Biochemist: The target is an ABM domain-containing protein from the Terrabacteria group.

Its sequence: MYTVMNRIPVPAAGAAAFEERFAVSMRETLLGVPGLQKARLLRPQEESGTYVAVMDFTSADAFAAWMQSDSFRTAHGPSTGGMDSQVETFETVASVGA

The starting minibinder, 85 residues long: SLEEEREFIQEIAREDLAIFDRAEAEGRLRSAKSLSWLLLYLQVSPLRNDPVIRRVIEELRAAFREPDAEEARRRAKEALRLLIA

Predicted structure:
């Protein structure tokens, strides 16, 4: 399992609008992506104001293929604004449960 | 095409540079790590083996490792300029 975590700082004043727009974008662009098993937007429970978008891919190759897709280029290309987000990637090395 | 891919990358770089410049004009230090998506994308781009692209990947990685945030930003901006040149 290849996990992608995108940390997105969102000011409190815009949080509700951000959640709604992000959820719509997830449904419109991520359904049917080959090798994407699950995608979640996590709301921070502390005052940090940093959301985390988590994507679980079957492999690094599936993630690479998604980054080459039209949906990725539309969501992350020019004119998408200067959101101050930081993405990291991880390989699962231990797990419990389903 | 490779020409369209180069133009795409250059447009991203110009936009990112403008964002860094705007933050600086407003007295804010934008993190070099705001380029993390670009760094990941360059590694899978059709141009990933181009010598300039390889150099930019190395420079961005070095910027991400730099502990001084202002120096990290400076290095990140220089890496972006290489994409535009």
């Amino acid at each position: 399992m290849y996990t992608v975590m995108n940390r997105i700082p969102v000011p409190a004043a815009g949080a509700a609008a951000f959640e709604e727009r992000f959820a719509v974008s997830m449904r419109e662009t991520l359904l049917g992506v080959p090798g994407l098993q699950k995608a979640r937007l996590l709301r921070p429970q502390e005052e940090s104001g940093t959301y985390v978008a988590v994507m679980d891919f079957t492999s690094a190759d599936a993630f690479a293929a998604w980054m080459q897709s039209d949906s990725f280029r539309t969501a992350h290309g020019p004119s998408t604004g200067g959101m101050d987000s930081q993405v990291e990637t991880f390989e699962t090395v231990a797990s419990v449960g389903a | 095409s490779l020409e369209e891919e180069r133009e795409f990358i250059q447009e991203i770089a110009r936009e990112d540079l403008a964002i860094f410049d705007r933050a600086e004009a407003e007295g804010r230090l934008r993190s070099a790590k705001s380029l993390s998506w670009l760094l990941l994308y360059l590694q899978v781009s059709p141009l990933r083996n181009d010598p300039v692209i390889r150099r930019v990947i190395e420079e961005l990685r070095a910027a991400f490792r730099e502990p001084d945030a202002e120096e990290a930003r400076r290095r990140a901006k220089e890496a972006l300029r290489l994409l535009i040149a």

How does it sit?

Structural biologist: All structures and binding effects here are computed predictions, not experimental measurements. The binder's first helix lies along the target's Gly77–Gly82 loop, with binder Glu5 salt-bridged to target Arg73. Its second helix sets Trp37, Leu40, Tyr41 and Val44 against a largely hydrophobic surface including target Phe63, Met67, Phe72 and Val87. Each variant is built on and compared with the template, the best design so far.

Biochemist: What comes of Arg30→Leu in the binder's loop, with Trp37→His in helix 2?

Structural biologist: The modelled interface deteriorates sharply. Leu30 cannot make arginine's hydrogen bonds to the target backbone at Gly82 and Met83. Trp37 hydrogen-bonded to target Asn6 and nestled among Phe63, Trp66, Phe72, His76 and Val87; histidine only grazes Val87. Either loss could be responsible.

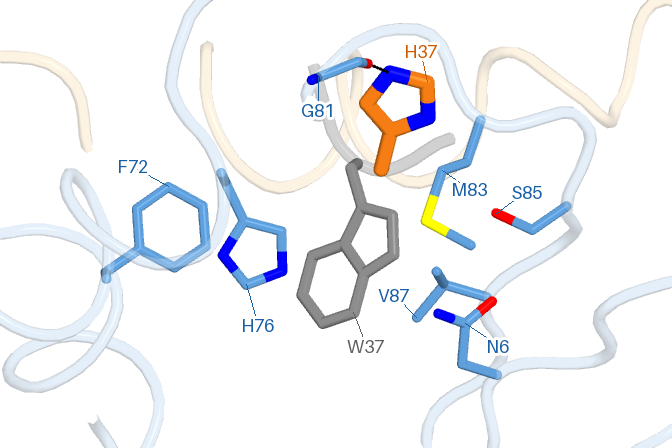
Trp37→His near target Asn6, Phe72 and Val87, with the old side chain gray, the new one orange and target residues blue. Only one of the repeated predictions is pictured each time, with dashes for its possible hydrogen bonds; the text follows the consensus of the predictions, so the two can differ.

Biochemist: And Trp37→Ser alone?

Structural biologist: Again the modelled interface deteriorates greatly. Serine loses the bond to target Asn6 and all the aromatic packing, and helix 1 sheds some loop contacts. This hollow seems to need a large ring to fill it.

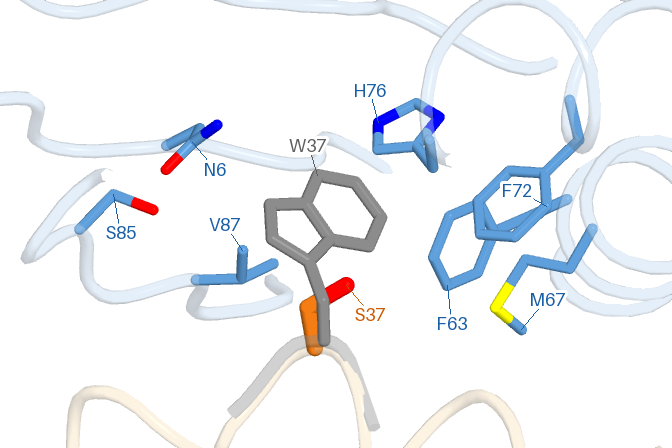
Trp37→Ser beside target Asn6, Phe63, Phe72 and Val87.

Biochemist: What about Glu5→Arg in helix 1?

Structural biologist: It brings a large deterioration in the modelled interface. The salt bridge to target Arg73 gives way to a hydrogen bond with Gln68, while binder Trp37, Tyr41 and Val44 each lose a hydrogen bond. A positive charge probably sits poorly so near Arg73.

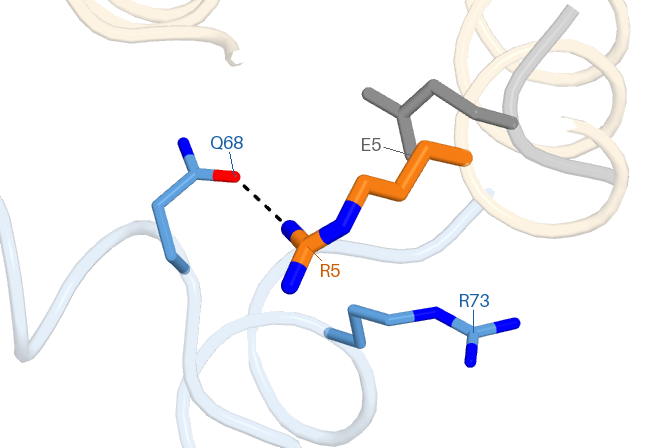
Glu5→Arg with target Gln68 and Arg73.

Biochemist: Ser34→Asp with Val44→Ser, both in helix 2?

Structural biologist: The modelled interface deteriorates. Ser34 hardly met the target; aspartate bonds to the backbone of target Ser85 but brings a like charge near Asp84. Ser44 still touches target Ala64 but gives up valine's Met67 packing and backbone bond to Gln68. Repulsion and lost packing may both contribute.

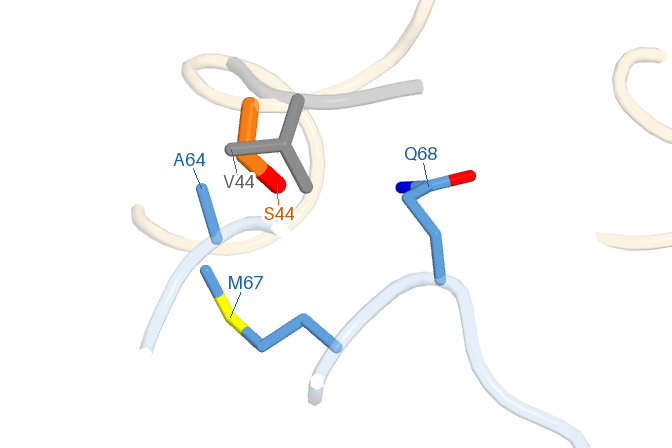
Val44→Ser against target Ala64, Met67 and Gln68.

Biochemist: Suppose Glu5→Arg comes with Phe8→Tyr in helix 1.

Structural biologist: Then the modelled interface deteriorates severely. Arg5 lies near target Arg73, positive against positive. Tyr8 bonds to the backbone of target His76 but loses phenylalanine's packing on Gly77 and Pro78. Since Glu5→Arg is costly alone, tyrosine's share is unclear.

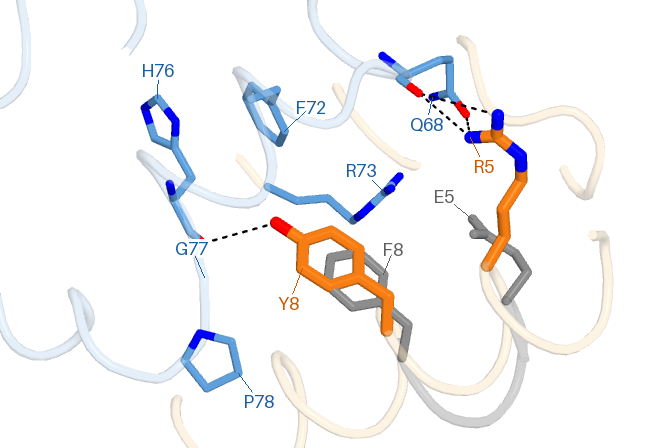
Phe8→Tyr and Glu5→Arg near target Gln68, Arg73, His76 and Pro78.

Biochemist: How do Phe8→Lys and Glu11→Ser fare on that helix?

Structural biologist: The pair makes the modelled interface deteriorate. Lys8 merely brushes target Arg73, both positions let go of Pro78, and binder Glu5 loses its salt bridge. A flexible, charged chain is probably a poor substitute for a flat ring, though the two changes cannot be separated.

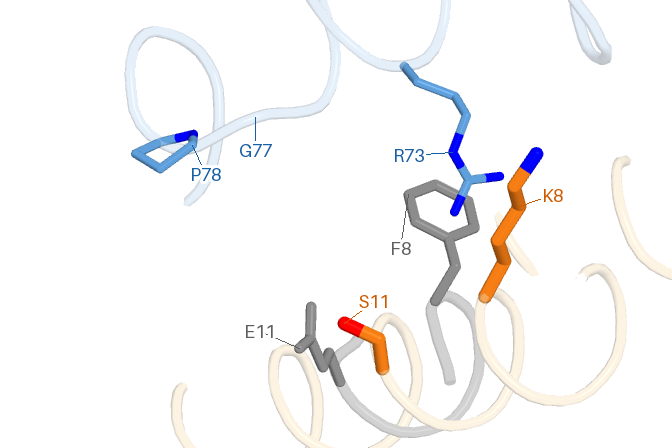
Phe8→Lys and Glu11→Ser beside target Arg73, Gly77 and Pro78.

Biochemist: And Ser34→Arg?

Structural biologist: The modelled interface improves, and this variant becomes the template. Where serine was barely in reach, arginine salt-bridges to target Asp84, bonds to its backbone and packs on Ser85. Binder Arg30 now pairs with Asp84 too, while Ile12 gains packing on target Met83 and Glu15 a bond to Ser79. Length and positive charge appear to suit this acidic spot.

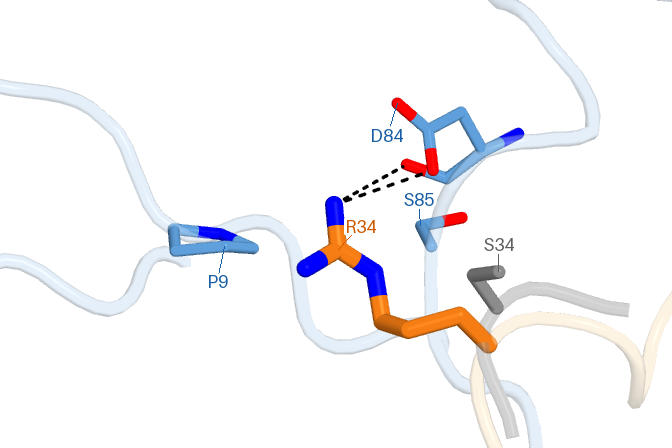
Ser34→Arg with target Pro9, Asp84 and Ser85.

Biochemist: With Arg34 in place, what about Ile12→Leu in helix 1 plus Trp37→Ser?

Structural biologist: The modelled interface deteriorates heavily. Leu12 keeps isoleucine's contacts with target Pro78 and Met83, whereas Ser37 retains only Met83 from tryptophan's many partners. Given its earlier effect alone, Trp37→Ser is the likely cause.

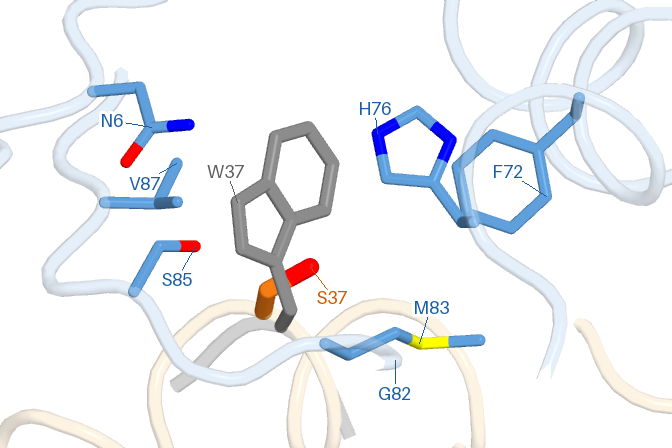
Trp37→Ser near target Asn6, Phe72, Met83 and Val87.

Biochemist: Leu40→Tyr, in helix 2?

Structural biologist: There is a marked deterioration of the modelled interface. Tyrosine keeps target Met67 and Val87 and reaches Thr89, but loses Phe63, and binder Trp37 no longer bonds to Asn6. The longer, polar-tipped ring may not fit where leucine does.

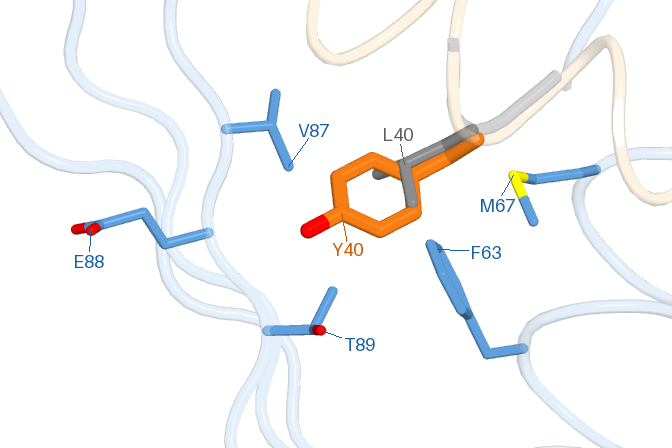
Leu40→Tyr among target Phe63, Met67, Val87 and Thr89.

Biochemist: What does Phe8→Glu do?

Structural biologist: It makes the modelled interface deteriorate sharply. Glu8 forms a salt bridge with target Arg73, but binder Glu5 loses its own, and the ring's packing on target Gly77, Pro78 and Met83 vanishes. Moving a salt bridge evidently does not repay that lost surface.

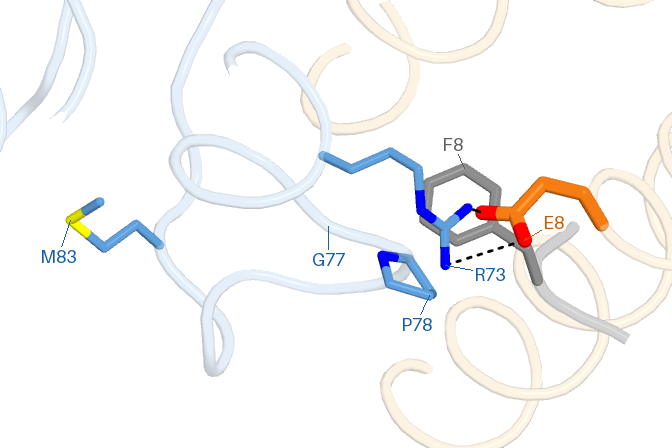
Phe8→Glu with target Arg73, Gly77, Pro78 and Met83.

Biochemist: And Ser36→Gly in helix 2?

Structural biologist: The modelled interface deteriorates here. Serine bonded to the target backbone at Ser85 and Val87 and packed on Val87. Glycine makes backbone-to-backbone bonds with Met83 and Ser85 instead, and neighbouring binder Trp37 loses its bonds to Asn6 and Ser85. The hydroxyl probably holds the helix in register with the target strand.

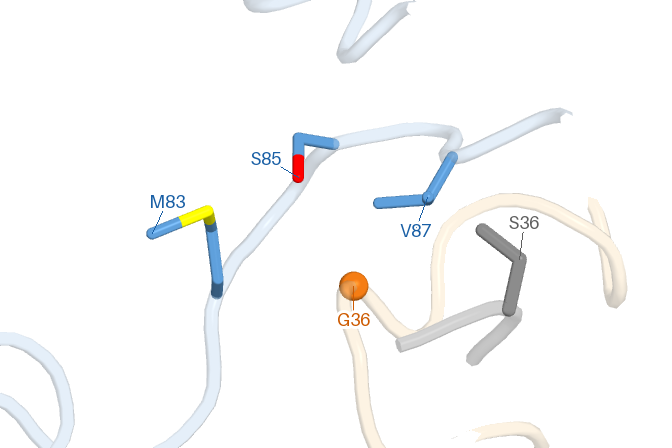
Ser36→Gly near target Met83, Ser85 and Val87, with the old binder laid onto the new pose.

Biochemist: How about Ile12→Asn?

Structural biologist: Deterioration follows in the modelled interface. Asparagine stays on target Pro78 and bonds to the Ser79 backbone, but binder Glu15 loses its bond there, and neither Asn12 nor Trp37 packs on target Met83. A nonpolar side chain seems better at keeping that methionine engaged.

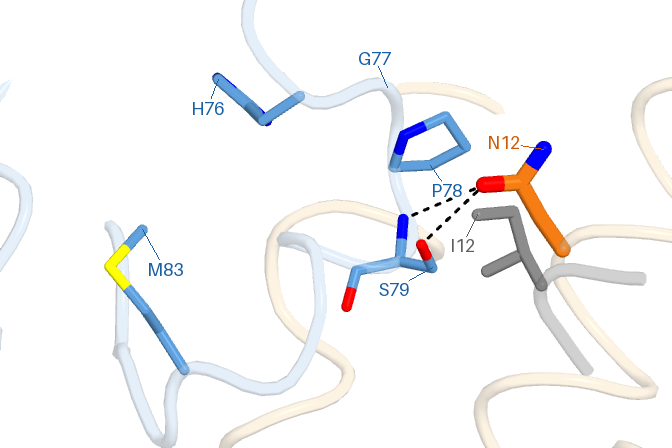
Ile12→Asn beside target Pro78, Ser79 and Met83.

Biochemist: Lys33→Gln with Leu40→Lys, both in helix 2?

Structural biologist: The modelled interface deteriorates greatly. Gln33 rests on target Gln86 as lysine did. Lys40 bonds to target Thr89 but abandons Phe63 and Val87. I suspect the charge at this greasy site, although neither change appears alone.

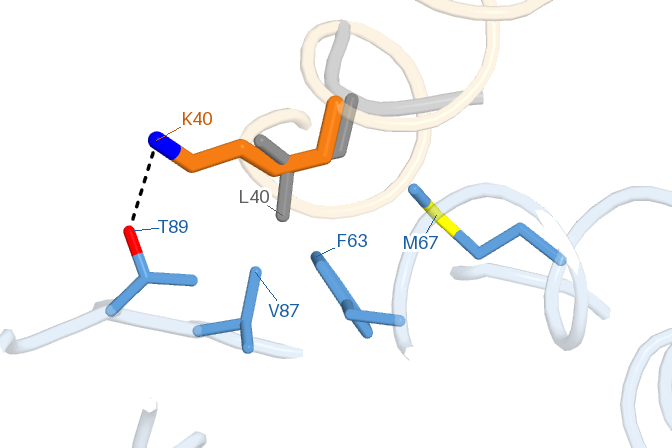
Leu40→Lys among target Phe63, Met67, Val87 and Thr89.

Biochemist: What happens with Phe8→Leu and Ile12→Val?

Structural biologist: The modelled interface deteriorates steeply, and the binder shifts position. Leu8 keeps only target Pro78, Val12 trades Met83 for Ser79, and binder Glu11 and Glu15 come off Pro78. Both replacements are hydrophobic but smaller, suggesting that this pair needs bulk as well.

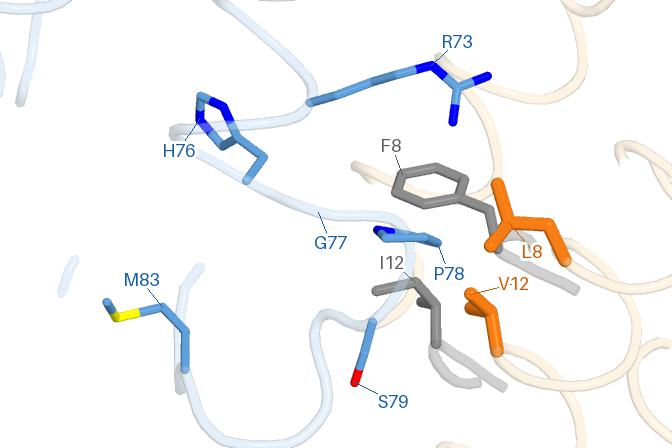
Phe8→Leu and Ile12→Val near target Arg73, Pro78, Ser79 and Met83.

Biochemist: And Ile19→Asn in helix 1?

Structural biologist: The modelled interface is essentially unchanged, so the template stays. Isoleucine only skimmed target Asp84, and asparagine hydrogen-bonds to it. A neutral bond at the interface's edge may be worth little more than the bonds to water it replaces.

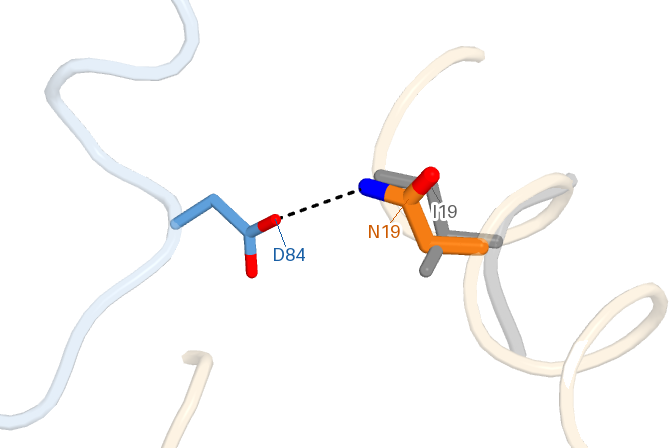
Ile19→Asn with target Asp84.

Biochemist: What about Phe8→Trp with Ile19→Arg?

Structural biologist: The modelled interface improves, and both changes enter the template. Trp8 keeps phenylalanine's contacts with target Arg73, Gly77, Pro78 and Met83, using a broader ring. Arg19 packs on target Asp84 and salt-bridges to it, while binder Glu15 loses one bond to Ser79. The ring, the charge or both could explain the gain.

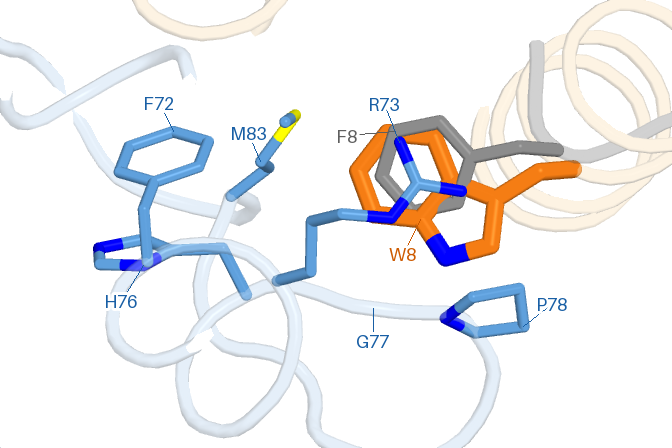
Phe8→Trp beside target Arg73, Gly77, Pro78 and Met83.

Biochemist: Which design comes out best overall?

Structural biologist: The one carrying Phe8→Trp, Ile19→Arg and Ser34→Arg. Its modelled interface is confidently predicted and greatly improved over the start.

Its sequence: SLEEEREWIQEIAREDLARFDRAEAEGRLRSAKRLSWLLLYLQVSPLRNDPVIRRVIEELRAAFREPDAEEARRRAKEALRLLIA

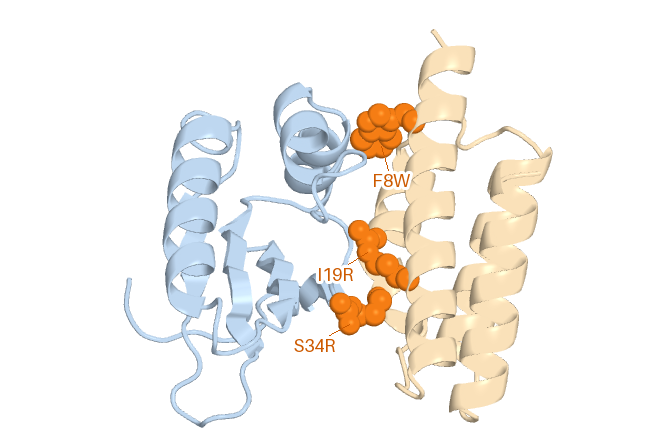
The final complex, with the target pale blue, the binder pale orange and side chains that differ from the start as orange spheres.

Biochemist: So what does this target want from a binder?

Structural biologist: The predictions favor a well-filled hydrophobic centre bordered by complementary charges. On binder helix 2, that means tryptophan at 37 for the aromatic hollow by target Asn6, leucine at 40 against Phe63, and serine at 36 for the strand backbone. Binder Tyr41 and Val44 cover target Met67, though neither is varied alone.

On helix 1, they favor phenylalanine or tryptophan at 8 and a nonpolar side chain such as isoleucine at 12, over target Pro78 and Met83. Binder position 5 suits an acid facing target Arg73. Target Asp84 suits arginines, most clearly at binder position 34, joined by 19 and 30.

They disfavor shrinking the central side chains, putting charge at 8 or 40, and placing like charges beside target Arg73 or Asp84. A new hydrogen bond or salt bridge is not expected to make up for lost central packing.